User: The target is a GRAM domain-containing protein from Bacteroidota: MMTVKLYENETVLKAANTSYYDSTAQVDGKLILTNQRIYFKTMTEEKKHIDFEILPNQIKEVMFFNTWKIIPNGLSVITKEGKELKFLVKNRDQWCLMINKMY

The starting binder is a nanobody, numbered sequentially along its chain: QVQLQESGGGLVQAGGSLRLSCAAAGRTGGIILMGWFRQAPGKEREFVGTMDWRIGEFYYADSVKGRFIISRDNAKNTVYLQMNSLKPEDTAVYYCAALLLERRYLVEPDYWGQGTQVTVSS

Here is the predicted structure of the unmutated complex.
């Protein structure tokens, strides 16, 4: 899938380049927030199998972490299943505010 | 593997300026952050500032904001630290540091340069 296909009545609220980290993956992509979901889209076709969505009912909490213990660019989405999905983003406070409104 | 080489250190009077360079060599395609730490004698190494290589965002320690400016030359895999309005307390060894995409642990830089001395005299 080369582009994100939006659902009916879905609008993009925020999107940014990000570096994504979990227990097995370390990959560049885009973090996309819509009125219905969070979507991560990898930068290259070879890695599109890593693309995923997070639905509001899957979110347990959103937390911050600091790269190098000081750089305020870390945003962590923790799912109800216990998976931690880490993103390096600009303006993480705004991401957090917007995501907290959806779940 | 990435190798980092600093240059541009020296002796300067308070109020003066210096420009440090850090050139990256090796497998540089995975670099996310390149930036600067410093260590004064008898003190712990401290963060100075960094640039996010991917999105172009800059982060600075409060002690250097407004005085130090980070920039890069994409063609040369080089980051610069322009140090203005230097103070004696800026005296330190300055280290280039890098974070690579492939690392899962974001707590510490993955690679360090050997350091370049900056001495600010009154």
């Amino acid at each position: 899938m080369m582009t994100v296909k939006l659902y009916e009545n879905e609008t993009v609220l925020k999107a940014a380049n990000t570096s994504y980290y979990d227990s097995t993956a370390q990959v560049d992509g885009k973090l996309i927030l819509t009125n219905q979901r969070i979507y991560f889209k990898t930068m290259t076709e070879e890695k599109k199998h890593i693309d995923f969505e997070i639905l509001p009912n899957q979110i347990k909490e959103v937390m911050f972490f600091n790269t190098w213990k000081i750089i305020p660019n870390g945003l962590s989405v923790i799912t109800k299943e216990g998976k931690e999905l880490k993103f390096l983003v600009k303006n993480r406070d705004q991401w957090c505010l917007m995501i907290n409104k959806m779940y | 593997q990435v190798q980092l080489q600093e240059s541009g250190g020296g002796l300067v009077q308070a109020g003066g300026s210096l420009r440090l360079s850090c050139a990256a060599a090796g497998r540089t395609g995975g670099i996310i952050l390149m930036g600067w730490f410093r260590q004064a004698p008898g003190k712990e190494r401290e963060f100075v500032g960094t640039m996010d290589w991917r999105i172009g965002e800059f982060y600075y320690a409060d002690s250097v904001k407004g005085r130090f400016i980070i920039s890069r030359d994409n063609a040369k895999n080089t980051v610069y630290l322009q140090m203005n309005s230097l103070k004696p307390e800026d005296t330190a060894v300055y280290y280039c540091a890098a974070l690579l995409l492939e690392r899962r642990y974001l707590v510490e830089p993955d690679y360090w340069g050997q350091g370049t001395q900056v001495t600010v005299s009154s």

Advisor: All structures and effects described here come from computational prediction, and none has been confirmed by experiment.

User: Trial 1 is E57D+Y105F+E108A. Binder Glu57 forms a salt bridge with target Lys90, Tyr105 has no steady contact, and Glu108 grazes target Trp68. What happens?

Advisor: The set is predicted to be tolerated, with no clear gain, so the starting sequence remains the working design. The shorter Asp57 keeps the salt bridge, and the other positions stay peripheral, which probably explains the lack of change.

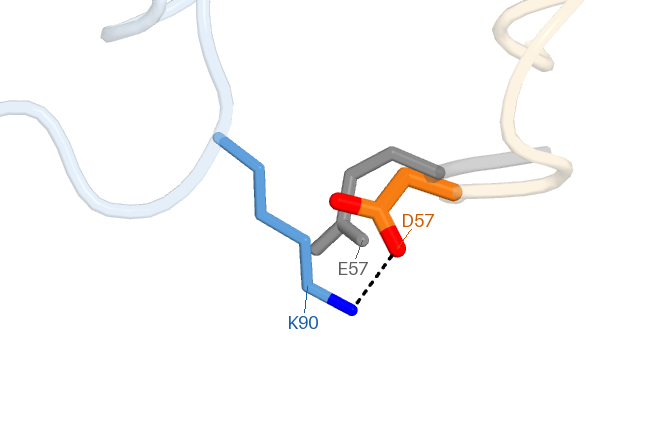
E57D beside target Lys90, with the old side chain in gray, the new one in orange and target residues in blue. Each close-up shows one of several predicted models, with close polar atoms joined by dashes; the text counts only contacts that most of the models share.

User: Trial 2 is L33K+P109R. The binder's Leu33 and Pro109 both rest against target Trp68.

Advisor: Predicted affinity decreases sharply, and the pair is dropped. No reliable binding pose emerges. Replacing nonpolar neighbors of the tryptophan ring with long, charged chains may disrupt its pocket, though neither substitution can be blamed individually.

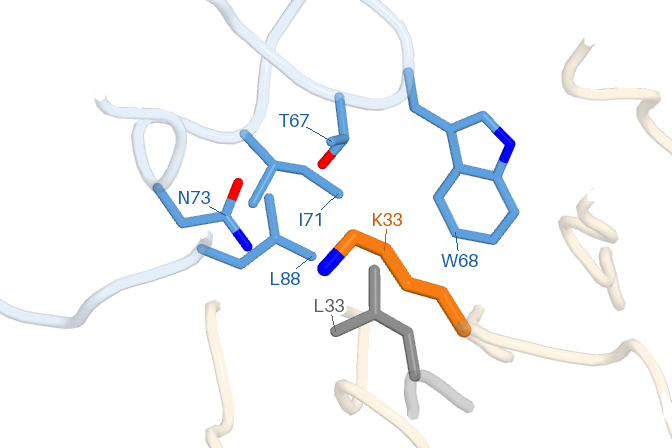
L33K with target Thr67, Trp68, Ile71, Asn73 and Leu88.

User: What about trial 3, L101I+L106E+V107I? Binder Leu101 lies along target Gln26, Val27 and Asp28. Leu106 contacts target Tyr21 and Phe65 and shares a backbone hydrogen bond with Trp68, while Val107 touches target Lys69.

Advisor: It underperforms badly in silico and is discarded. The binder cannot be placed with confidence. A carboxylate at 106 would suit that aromatic patch poorly, but the isoleucines could also contribute.

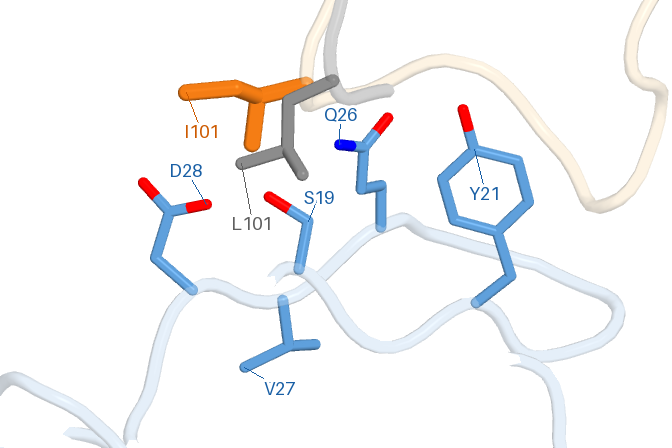
L101I near target Tyr21, Gln26, Val27 and Asp28.

User: Trial 4 is R54Y+V107D. Binder Arg54 makes a salt bridge with target Asp28, and Val107 sits against target Lys69.

Advisor: This is predicted to boost binding and becomes the working design. Tyr54 spreads across target Asn17, Thr18, Asp28 and Met43 and hydrogen-bonds to the Gly29 backbone. Neighboring binder Ile55 gains target Leu88 and Val89. The ring's broad contact plausibly outweighs the lost charge pair. Asp107 still touches target Lys69 and may add charge complementarity, although no salt bridge appears.

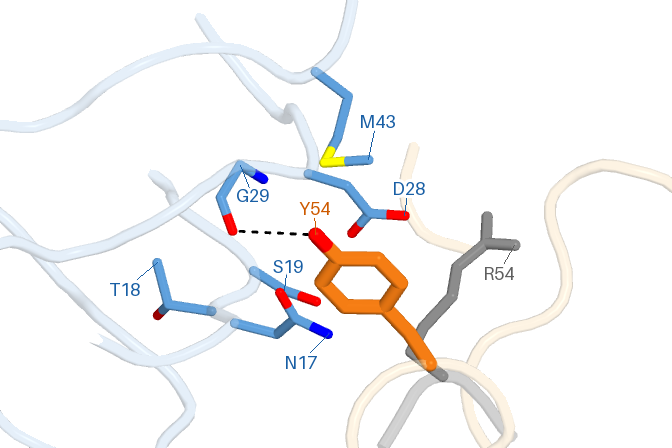
R54Y among target Asn17, Thr18, Asp28, Gly29 and Met43.

User: Trial 5 is E57D+L99D+R103N. Binder Glu57 pairs with target Lys90, Leu99 leans on target Trp68, and Arg103 brushes target Tyr21 and Gln26.

Advisor: Predicted affinity increases, so all three are carried forward. Asp99 stays against target Trp68 and adds a hydrogen bond, presumably to the indole NH, which could help orient the ring. Asp57 touches target Lys90 without the salt bridge, and Asn103 remains marginal. Binder Tyr54 also gains a backbone hydrogen bond to target Asn17. Asp99 is a plausible source of the gain, but it is not isolated.

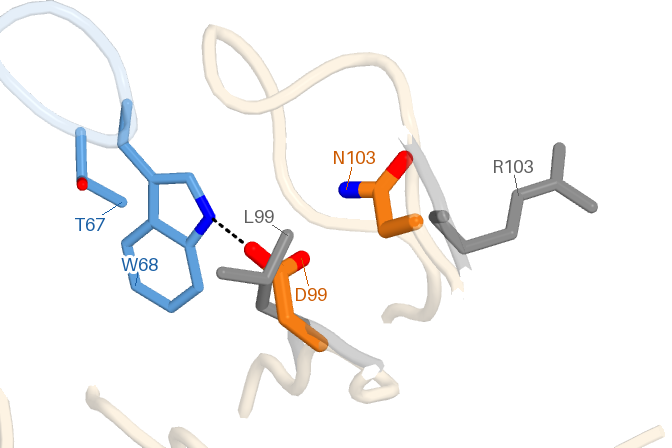
L99D+R103N, shown with target Thr67 and Trp68.

User: How does trial 6, L33H+L106W, fare? Binder Leu33 contacts target Trp68, and Leu106 covers target Tyr21 and Phe65.

Advisor: The pair is predicted to destabilize the complex severely and is set aside. His33 adds target Thr67 and a hydrogen bond to Asn73, while Trp106 extends to target Leu88. However, binder Tyr54 loses its bond to target Asn17, and Ile55 loses target Val89. The new contacts may come at the expense of the fit around CDR2.

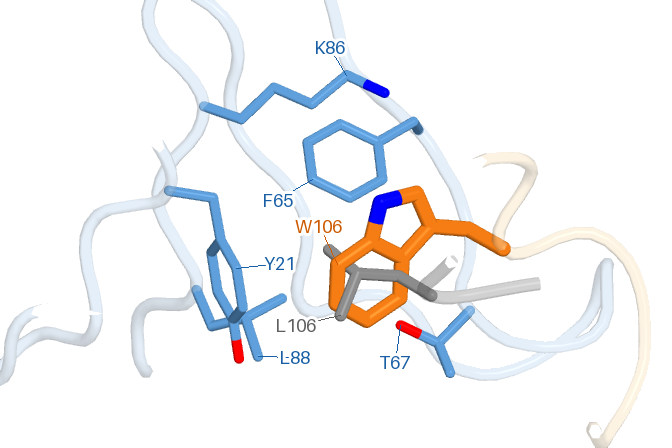
L106W with target Tyr21, Phe65, Lys86 and Leu88.

User: Trial 7 is E102F+R104I. Binder Glu102 only skims target Gln26, while Arg104 rests on it.

Advisor: Predicted binding is greatly diminished, and the working design stands. Phe102 meets target Ala25 and Ile104 meets target Ser23, but binder Leu101 comes away from target Val27 and Asp28. Hydrophobic side chains on this largely polar edge may shift CDR3 out of position.

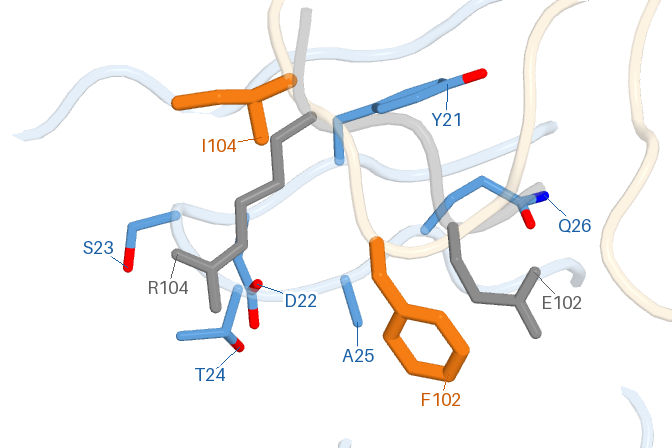
E102F+R104I beside target Ser23, Ala25 and Gln26.

User: Trial 8 is G35V+Y59M. Binder Gly35 is just within reach of target Trp68, and Tyr59 spans target Ile70, Ile71 and Pro72.

Advisor: These are predicted to be highly damaging and are not kept. Val35 presses against target Trp68, but Met59 retains only target Pro72, and binder Phe47 loses target Ile71. Methionine may cover this hydrophobic loop less well than a flat ring, or valine may crowd the tryptophan.

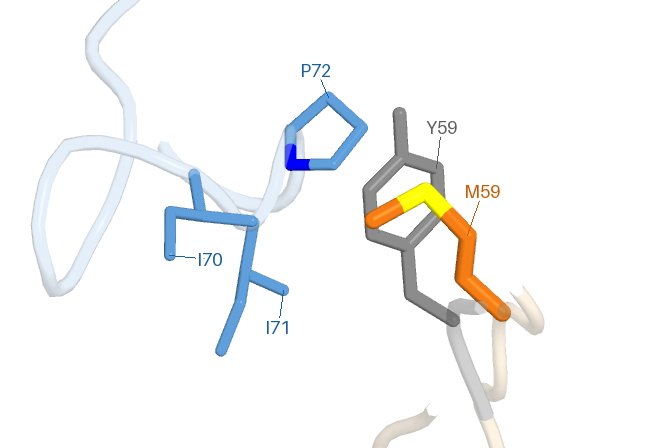
Y59M against target Ile70, Ile71 and Pro72.

User: And trial 9, L33I+N103A? Binder Leu33 sits on target Trp68, and Asn103 lightly touches target Tyr21.

Advisor: There is a large drop in predicted affinity, so neither is adopted. Ile33 still contacts target Trp68, while Ala103 has no steady partner. Other binder residues lose their hold on target Asn17, Val27 and Val89. Isoleucine branches closer to the backbone and might alter the seating, but the local contacts do not explain so large a loss.

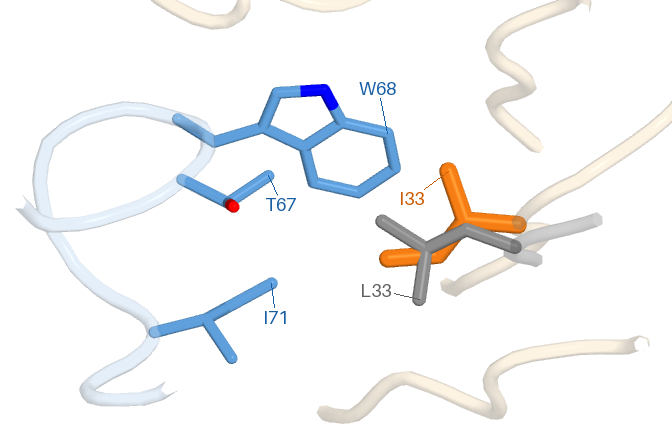
L33I next to target Thr67, Trp68 and Ile71.

User: Trial 10 is L33M+P109R, at the binder leucine and proline that flank target Trp68.

Advisor: It underperforms the working design by a wide margin in silico and is dropped. The pose shifts: Met33 reaches target Thr67, Trp68 and Ile71, Arg109 finds no steady contact, and binder Asp99 loses its hydrogen bond to the tryptophan. Proline may both line the pocket and shape CDR3, although both trials with P109R also change position 33.

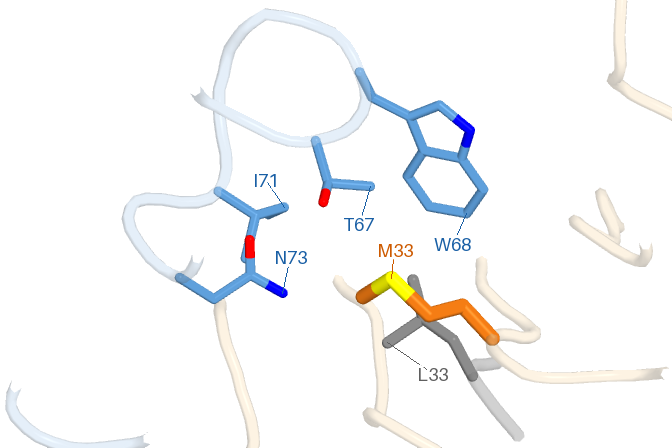
L33M with target Thr67, Trp68, Ile71 and Asn73.

User: Trial 11 is G56D+L106W. Binder Gly56 makes a backbone hydrogen bond to target Lys90. Leu106 lies on target Tyr21 and Phe65, with its backbone bonded to Trp68.

Advisor: This combination is predicted to stabilize the complex and becomes the working design. Both backbone bonds survive, and Trp106 adds target Leu88, while binder Glu102 and Asn103 engage target Gln26. The larger ring probably fills the hydrophobic patch more fully, and Asp56 brings negative charge near the lysine. Trp106 makes the same contacts as in trial 6, suggesting that His33 caused that loss, though Asp56 may also matter here.

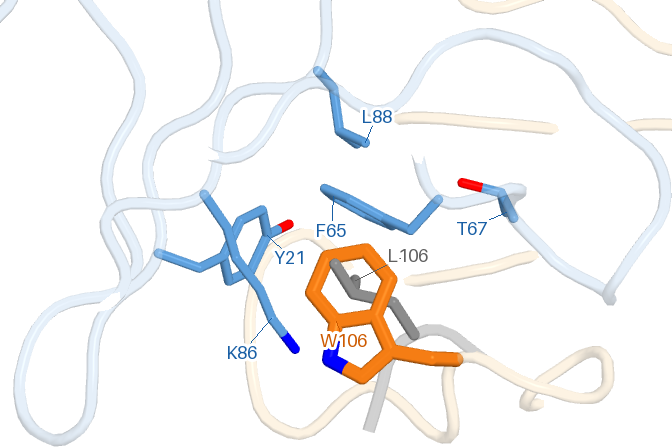
L106W alongside target Tyr21, Phe65, Lys86 and Leu88.

User: Trial 12 is E102F+D110V. Binder Glu102 now contacts target Gln26, and Asp110 has no steady partner.

Advisor: The pair is predicted to diminish binding greatly, leaving the working design unchanged. Neither new residue holds a contact. Binder Leu101 loses target Val27 and its backbone hydrogen bond to Tyr21, and Thr50 loses target Trp68. Either substitution might disturb the shape of CDR3.

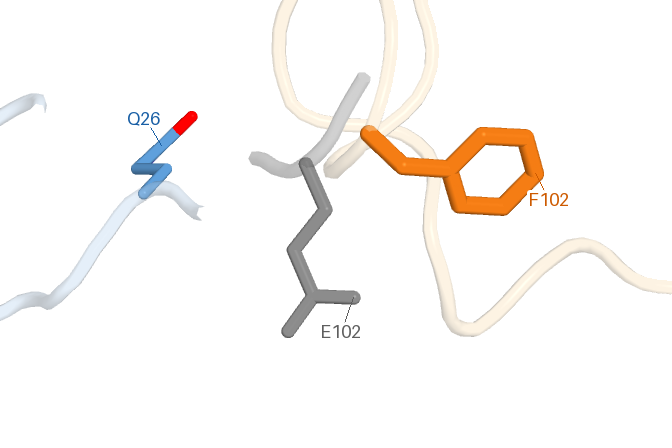
E102F near target Gln26.

User: Trial 13 is L33H+L101K. Binder Leu33 touches target Trp68. Leu101 runs along target Gln26, Val27 and Asp28, with a backbone hydrogen bond to Tyr21.

Advisor: Predicted affinity decreases, and the pair is discarded. Lys101 trades the leucine's contacts for a salt bridge with target Asp28. His33 again bonds to target Asn73, while binder CDR2 loses contacts with target Asn17, Val89 and Lys90. The new polar interactions apparently fail to repay what is lost.

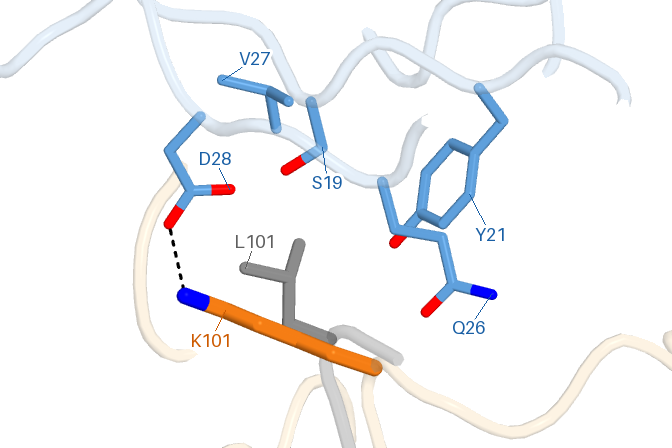
L101K with target Tyr21, Gln26, Val27 and Asp28.

User: What does trial 14, D52N+L100E+E108A, do? Binder Asp52 has no steady contact, Leu100 grazes target Tyr21, and Glu108 grazes target Trp68.

Advisor: It underperforms in silico and is not carried forward. The new residues touch the target faintly at most, yet binder Glu102 loses target Gln26 and Arg104 loses target Tyr21. E108A was part of the tolerated set in trial 1, so an indirect effect of the other substitutions on loop shape seems likelier.

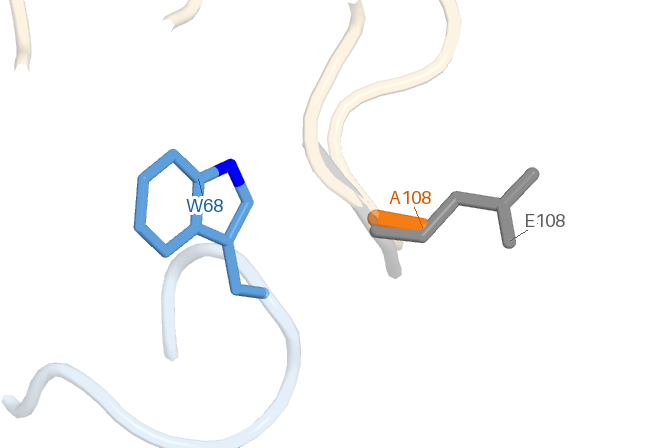
E108A beside target Trp68.

User: Trial 15 is L101M+E102M. Binder Leu101 covers target Gln26 through Asp28 and bonds to Tyr21, while Glu102 touches target Gln26.

Advisor: The result is predicted to be very damaging, so the working design stays. Met101 keeps only target Asp28, and Met102 hardly reaches target Gln26. Even a nonpolar replacement misses most of the leucine's contacts, hinting that shape matters at 101, though losing the glutamate may count too.

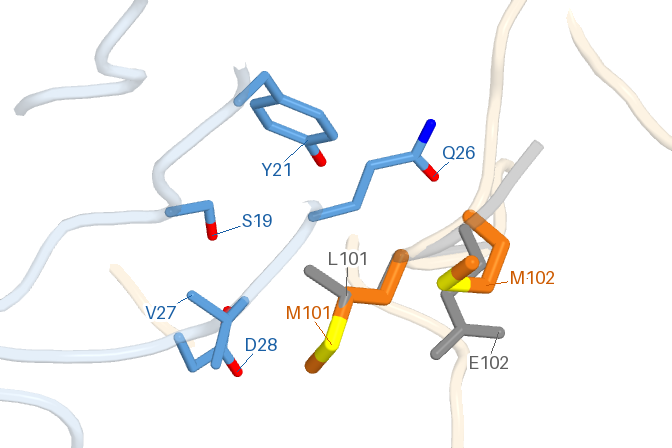
L101M+E102M near target Tyr21, Gln26, Val27 and Asp28.

User: Trial 16 is E102F+R104I+E108A. Binder Glu102 rests on target Gln26, Arg104 lies against target Tyr21 and hydrogen-bonds to it, and Glu108 brushes target Trp68.

Advisor: Predicted affinity decreases steeply, and the set is dropped. Phe102 has no steady contact, Ile104 only skims target Lys86, and Ala108 remains marginal. Binder Leu101 again loses target Tyr21 and Val27. Every trial with E102F loosens Leu101, suggesting that phenylalanine unsettles the loop, although it never appears alone.

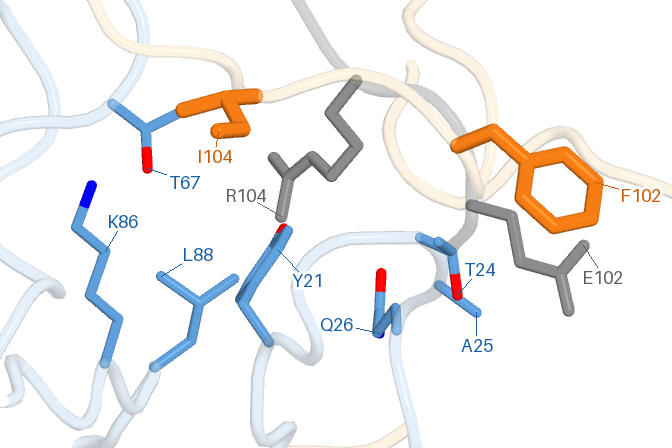
E102F+R104I with target Tyr21, Gln26 and Lys86.

User: Which design is best overall?

Advisor: The working design from trial 11, which carries R54Y+G56D+E57D+L99D+R103N+L106W+V107D. It far outperforms the start in silico, with a confidently predicted interface.

Its sequence is: QVQLQESGGGLVQAGGSLRLSCAAAGRTGGIILMGWFRQAPGKEREFVGTMDWYIDDFYYADSVKGRFIISRDNAKNTVYLQMNSLKPEDTAVYYCAADLLENRYWDEPDYWGQGTQVTVSS

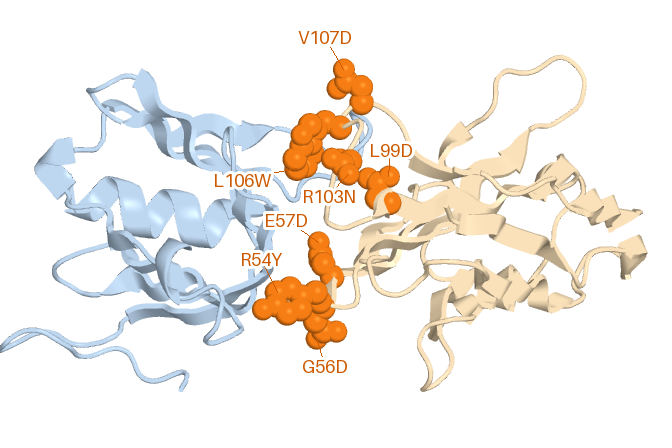
The whole final complex, with the target in pale blue, the binder in pale orange and side chains that differ from the start as orange spheres.

User: What does this target want from a binder?

Advisor: The predictions favor a mostly nonpolar pocket around target Trp68, lined by binder Leu33, Phe37, Thr50 and Pro109, with Asp99 accepting a hydrogen bond. They also favor aromatic rings on the surrounding surfaces: binder Phe47 and Tyr59 on the target's Ile70 to Pro72 loop, Trp106 on target Tyr21, Phe65 and Leu88, and Tyr54 between target Asn17 and Asp28, supported by binder Ile55.

Along the target's Tyr21 to Asp28 stretch, the preferred binder residues are Leu101 and polar side chains at 102 to 104. Aspartates at binder positions 56, 57 and 107 fit near target Lys90 and Lys69.

The predictions argue against replacing binder Leu33, Leu101 or Pro109, even conservatively in the case of the leucines, and against hydrophobic residues at 102 to 104 or a glutamate at 106. Because every substitution comes with others, these preferences are inferred from combinations.